Biochemist: The target is the tail tube protein from Microbacterium.

Target sequence: MADAPNVATYNKSGVIKIGADNFTKGVSSFALVPTTQTEQRVDIGGGVQSLVGDTTWMVQITFDQDWASVGSLSRKSIEWAGETKIIEFTPQTGAEVITVEVVFQPSQIGGASKQVNTATLNLGVNGQPDFSAGA

Starting binder: SNPFFPDMSLDQQAEFLRRQLANTEASLQLARRAGGDGRDQRNLEKLARFYRRELAEVEAEKAAEQS

Modelled complex:
Amino acid sequence: MADAPNVATYNKSGVIKIGADNFTKGVSSFALVPTTQTEQRVDIGGGVQSLVGDTTWMVQITFDQDWASVGSLSRKSIEWAGETKIIEFTPQTGAEVITVEVVFQPSQIGGASKQVNTATLNLGVNGQPDFSAGA
Amino acid sequence: SNPFFPDMSLDQQAEFLRRQLANTEASLQLARRAGGDGRDQRNLEKLARFYRRELAEVEAEKAAEQS
């Protein structure tokens, strides 16, 4: 029986924007990764205390390398190295938008790894992520 | 299916999301202990909710395929 709505396929579209550019095509995963660390300190009495530090945030993006196309994420990662960019990640239509400010670093080129056609960007987040209602 | 996992099976998607959720919950437990102004805790709670929702959708799709 044809023509049943397939809302999940066409309305469940994720978007990654970085700066003014849309990079949704070619990205195979996106993660916002928090890290909360503990520190050891010696108090006045010589005892050891574990203290909990502030949470830091990182973005991990796995994507297909494309060094031929102008405007690809591979080439942009070199162009934007050291620059601050805003990433807006919308996992699906109507979901909360995750907005983060990151400092860009170049992706690995070619990779001495087994994953010749993919790369991963690990980008430190300035401040806190923002979780906004979807448009 | 999640458009950001075109090369992952549903089992792989679930494992990825379980790892992200577990890491987020570990950070949340620590942030709750630290106190502070609560900003980290609130954002970690939002992220945990996000990963739980995504994981539940993948698990539902897996269950539908098994029926």
């Amino acid at each position: 029986m044809a023509d049943a709505p397939n809302v999940a396929t066409y309305n469940k579209s994720g978007v990654i924007k970085i700066g003014a550019d849309n990079f949704t095509k070619g990205v195979s995963s996106f993660a916002l990764v928090p890290t909360t660390q503990t520190e050891q300190r010696v108090d006045i009495g010589g005892g050891v205390q574990s203290l909990v530090g502030d949470t830091t945030w990182m973005v991990q993006i796995t994507f297909d390398q494309d060094w031929a196309s102008v405007g690809s994420l591979s080439r942009k990662s070199i162009e934007w190295a050291g620059e601050t960019k805003i990433i807006e990640f919308t996992p699906q239509t109507g979901a909360e938008v995750i907005t983060v400010e990151v400092v860009f670093q170049p992706s690995q080129i070619g990779g001495a790894s087994k994953q010749v056609n993919t790369a991963t960007l690990n980008l430190g987040v300035n401040g806190q992520p923002d979780f906004s209602a979807g448009a | 299916s999640n458009p950001f996992f075109p090369d992952m099976s549903l089992d792989q998607q679930a494992e990825f999301l379980r790892r992200q959720l577990a890491n987020t919950e570990a950070s949340l437990q620590l942030a709750r202990r630290a106190g502070g102004d609560g900003r980290d805790q609130r954002n970690l709670e939002k992220l945990a909710r996000f990963y739980r929702r995504e994981l539940a959708e993948v698990e539902a799709e897996k269950a539908a395929e098994q029926s």

Structural biologist: Every structure and every effect on binding discussed here is computed rather than measured.

Biochemist: With the starting binder as the template, what does S27L/L30Y/L44W do?

Structural biologist: It is expected to hurt badly. In the template, binder S27 touches target P34, L30 meets target T36, and L44 rests against target P34, T55 and W57. The variant cannot be placed reliably. The larger side chains may crowd this surface, but their effects cannot be separated.

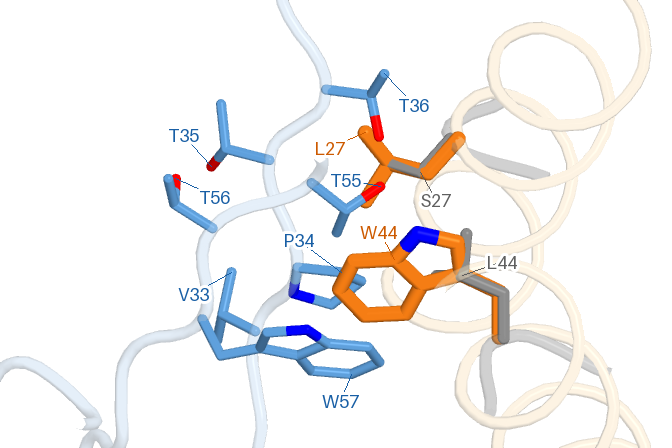
L44W and S27L overlaid on the template's pose near target P34, T55 and W57, with old side chains gray, new ones orange and target residues blue. These views use one predicted model apiece and draw its polar contacts as dashes; the discussion ignores those that don't recur across predictions.

Biochemist: What about F4M/D37K/E54Q?

Structural biologist: This design is expected to be a stronger binder and becomes the template. Binder M4 keeps the contacts with target I16, V27 and F89, but loses V15, T24 and a backbone hydrogen bond to S29. Binder D37 had no stable partner, whereas K37 forms a salt bridge with target D54. Binder Q54 settles against target P91, and binder F16 and Q20 gain contacts with target S29 and A31. Both charge pairing and packing may contribute.

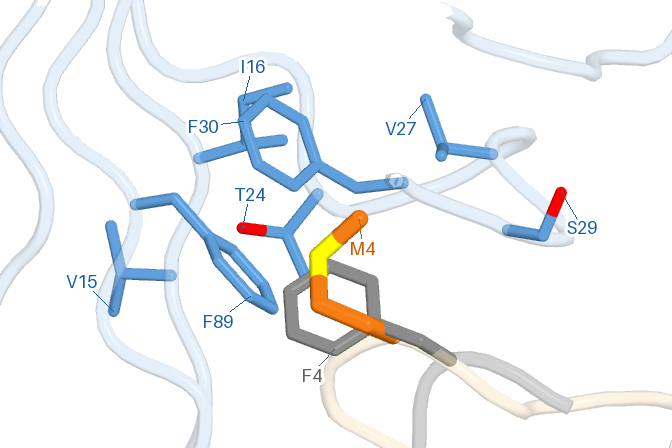
F4M beside target I16, V27 and F89.

Biochemist: How does S1L/F50K/E61H fare?

Structural biologist: It is expected to be a much weaker binder, with no dependable bound arrangement. Binder S1 had no lasting contact, but F50 lay against target F89, P91 and I98, and E61 paired with target K12. Putting a charge into that nonpolar patch is a plausible cost, as is removing the salt bridge.

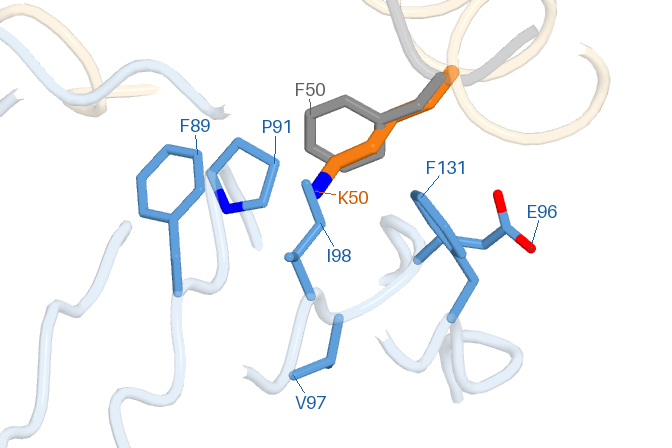
F50K overlaid on the template's pose near target F89, P91 and I98.

Biochemist: And P6V/L47V/R53I?

Structural biologist: These mutations are expected to hurt considerably. At binder position 47, valine keeps target F131 and gains W57 but loses L32 and P34, perhaps because it is too short to span the patch. Binder V6 only grazes target S28, where proline sat firmly, and I53 loses a faint contact with target E96. The hydrogen bond from binder D40 to target Q128 also disappears.

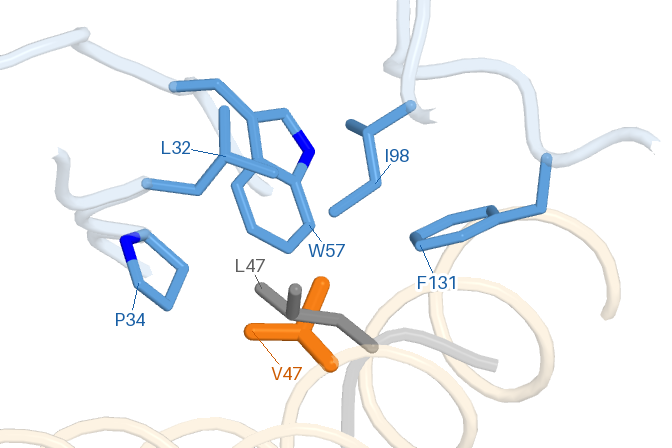
L47V among target L32, P34, W57 and F131.

Biochemist: What happens with P3Q/N43H/L44V?

Structural biologist: A far weaker binder is expected, and its placement is uncertain. In the template, binder P3 touches target K12 and S13, N43 hydrogen-bonds to target Q128, and both N43 and L44 lean on target W57. Changing those two neighbours together may spoil the fit around the tryptophan.

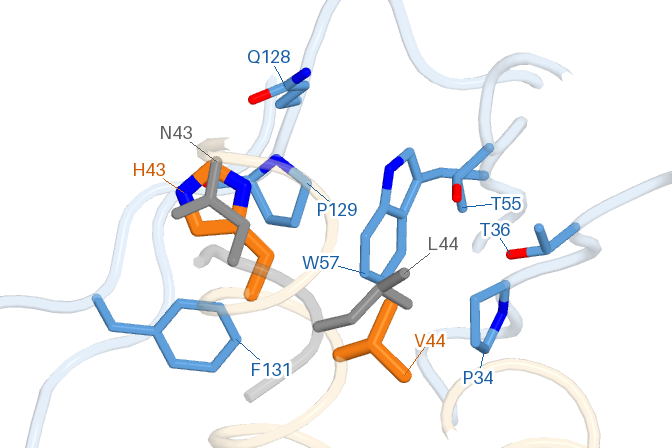
N43H and L44V near target T55, W57 and Q128.

Biochemist: What does P3M do alone?

Structural biologist: It is expected to help, and this design becomes the template. Binder position 3 trades target K12 and S13 for F89, whose aromatic ring plausibly suits a flexible, nonpolar methionine. Binder M4 also recovers the backbone hydrogen bond with target S29, and R49 gains a salt bridge with target E96, so part of the benefit may be indirect.

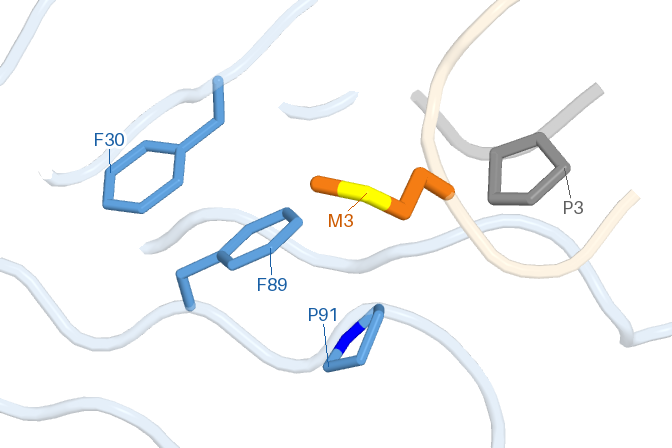
P3M near target F30, F89 and P91, with the old binder overlaid on the new pose.

Biochemist: And Q20I?

Structural biologist: That mutation is expected to hurt, so glutamine stays. Binder position 20 shifts from target A31 to V33. Binder M3 gains target S13 and G14, but M4 loses target G14 and I16, and the R49 salt bridge to target E96 breaks. The branched isoleucine may alter how the binder sits.

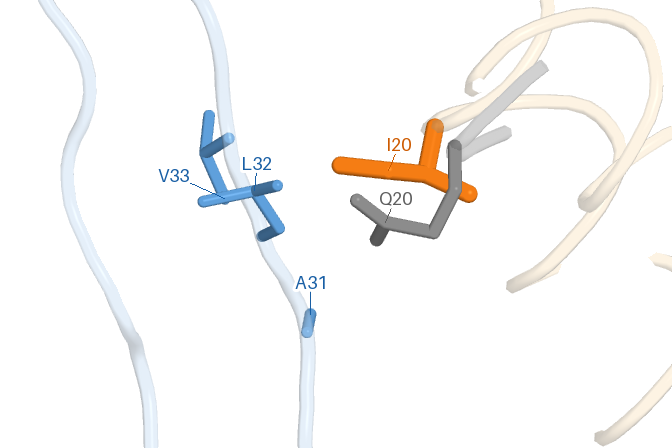
Q20I beside target A31, L32 and V33.

Biochemist: What comes of M4L/S27Q/L30A?

Structural biologist: It is expected to be a stronger binder and takes over as the template. Binder Q27 keeps serine's contact with target P34 and its hydrogen bond to the T36 backbone, adding contact with T35 and a bond from its own backbone to T36. Binder L4 retains only target F89, A30 keeps target T36 but loses T38, and F50 gains target E96. A closer fit along the target strand may outweigh the losses, though no mutation is isolated.

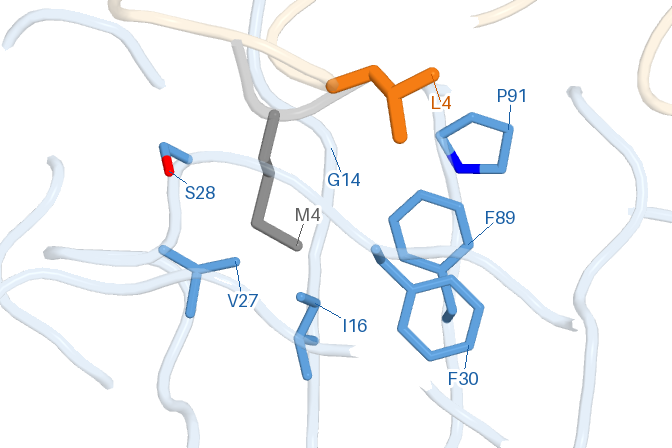
M4L near target G14, I16, V27 and F89.

Biochemist: How about M3G/A30L/K37S?

Structural biologist: This design is expected to be a weaker binder. Binder M3 and K37 only brush the target in the template. G3 gains a backbone hydrogen bond with target K12, L30 adds target T38, and S37 has no stable partner. Binder R49 and F50 both lose target E96, which may matter more than the gains.

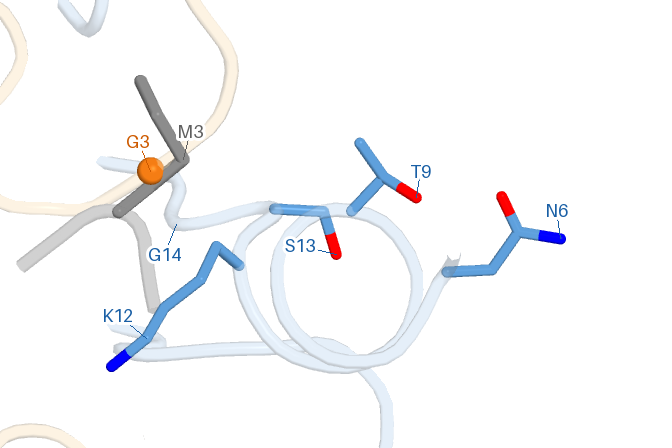
M3G beside target K12, S13 and G14.

Biochemist: What is the effect of K46Y/L47W/E57L?

Structural biologist: It is expected to hurt severely, and no reliable complex emerges. Binder K46 and L47 both rested on target F131, with L47 also reaching target L32 and P34, while E57 skimmed target Q92. Two large rings may be more than the space around target F131 allows.

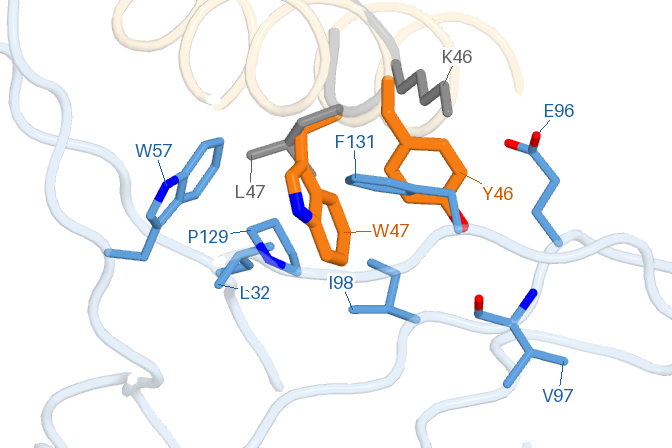
L47W and K46Y overlaid on the template's pose near target L32, W57 and F131.

Biochemist: And F50M by itself?

Structural biologist: A much weaker binder is expected. Binder F50 spans target F89, P91, E96 and I98, whereas methionine keeps only I98. New contacts from binder M3 to target F89 and binder L47 to target W57 do not compensate. This suggests that the site needs the broad, flat ring as well as nonpolar character.

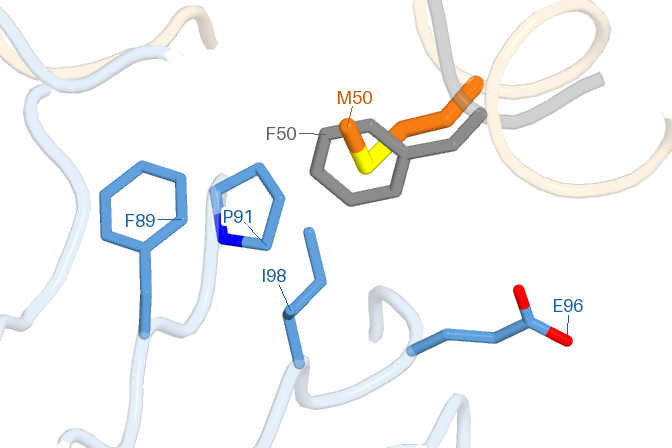
F50M among target F89, P91, E96 and I98.

Biochemist: Where does M3P/Q27A/A34G lead?

Structural biologist: The combination is expected to hurt greatly. Binder A27 still touches target P34 and T35 but lacks the side-chain hydrogen bond to the T36 backbone. Binder G34 hardly reaches target V52, which alanine contacted, and glycine may also loosen the helix. In the binder's loop, P3 meets target K12 and F5 gains target F30 and F89, while P6 loses target S28.

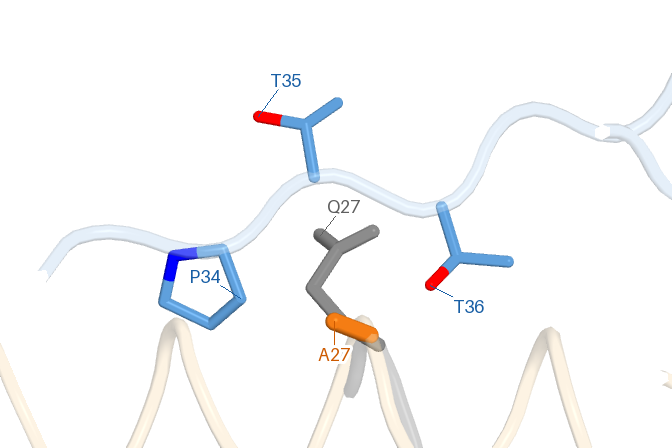
Q27A beside target P34, T35 and T36.

Biochemist: What about M3P/L4F/Q54E?

Structural biologist: It is expected to be a weaker binder. These mutations restore the starting residues. Binder P3 lies against target G14, F89 and P91, F4 keeps target F89, and E54 keeps target P91. Binder N43 loses target P129, but the contacts offer no clear explanation.

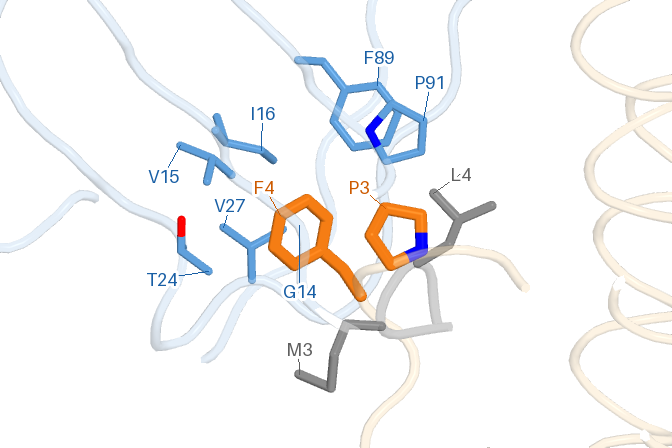
L4F and M3P near target G14, F89 and P91.

Biochemist: How does L44Q/L47I/R49W compare with the template?

Structural biologist: It is expected to hurt heavily, leaving the binding arrangement unresolved. The binder's two leucines covered a largely nonpolar surface including target L32, P34, W57 and F131, while R49 paired with target E96. Added polarity, altered branching and the missing positive charge could each contribute.

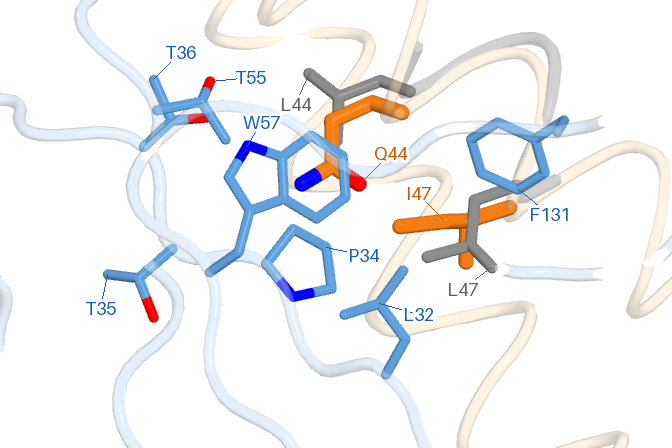
L47I and L44Q overlaid on the template's pose near target L32, P34, W57 and F131.

Biochemist: What does N43D do?

Structural biologist: This single mutation is expected to give a far weaker binder, with no trustworthy placement. Binder N43 fits against target W57, P129 and F131 and hydrogen-bonds to Q128. Aspartate is about the same size, but its charged side chain cannot donate a hydrogen bond, so the site probably prefers a neutral amide.

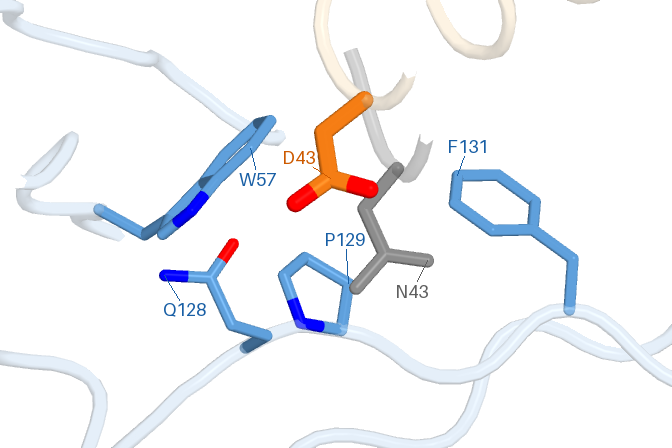
N43D among target W57, Q128, P129 and F131.

Biochemist: And L4N/D40S/L44F?

Structural biologist: It is expected to hurt a great deal, and the new contacts cannot be assigned with confidence. Binder L4 touched target F89, and D40 hydrogen-bonded to target Q128 and the T55 backbone. Asparagine may suit the ring poorly, serine may be too short for those bonds, and binder F44 may crowd target P34 and W57.

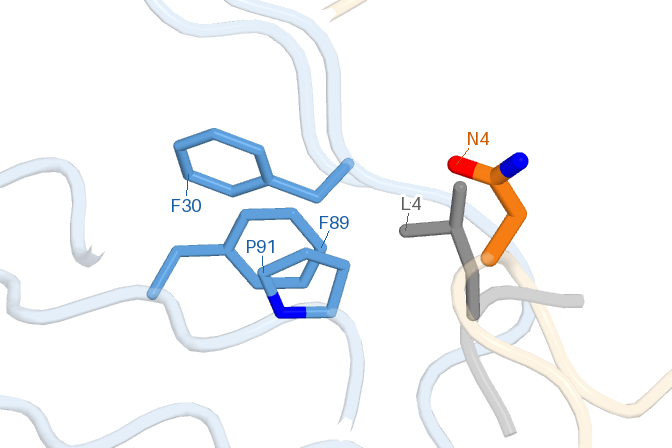
L4N overlaid on the template's pose near target F30, F89 and P91.

Biochemist: Which design comes out best overall?

Structural biologist: The template produced by M4L/S27Q/L30A, which carries P3M/F4L/S27Q/L30A/D37K/E54Q relative to the start. It is expected to be a much stronger binder than the starting design, and its interface is modelled with confidence.

Final binder: SNMLFPDMSLDQQAEFLRRQLANTEAQLQAARRAGGKGRDQRNLEKLARFYRRQLAEVEAEKAAEQS

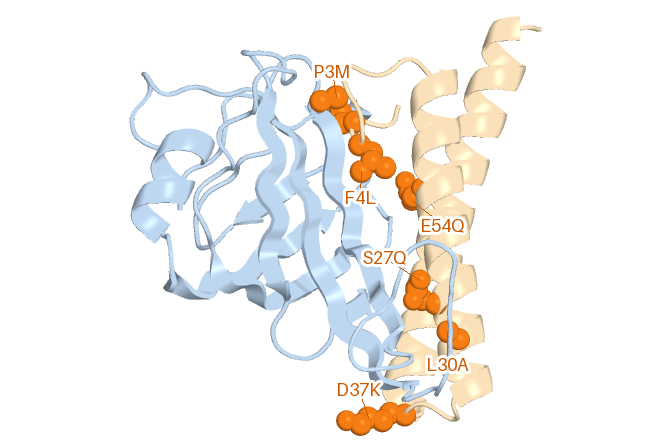
The final complex, with the target pale blue, the binder pale orange and side chains that differ from the start as orange spheres.

Biochemist: So what does this target want from a binder?

Structural biologist: The clearest predicted preferences come from single mutations. On the binder's second helix, they favor an aromatic F50 against target F89, P91 and I98, and a neutral N43 beside target W57 and Q128. They also favor glutamine over isoleucine at binder position 20, and methionine over proline at position 3.

Less directly, the predictions favor leucines at binder positions 44 and 47 over the target's L32, P34, W57 and F131 surface, and a nonpolar residue at position 4 against target F89. Around that core, they favor hydrogen bonds from binder Q27 and D40 to the target backbone at T36 and T55, and a positive R49 opposite target E96. They argue against charge at binder positions 43 and 50, and against giving up the ring at 50. Every design replacing binder L44 or L47, whether with something larger, smaller, differently branched or polar, is expected to bind much more weakly, although each carries other mutations too.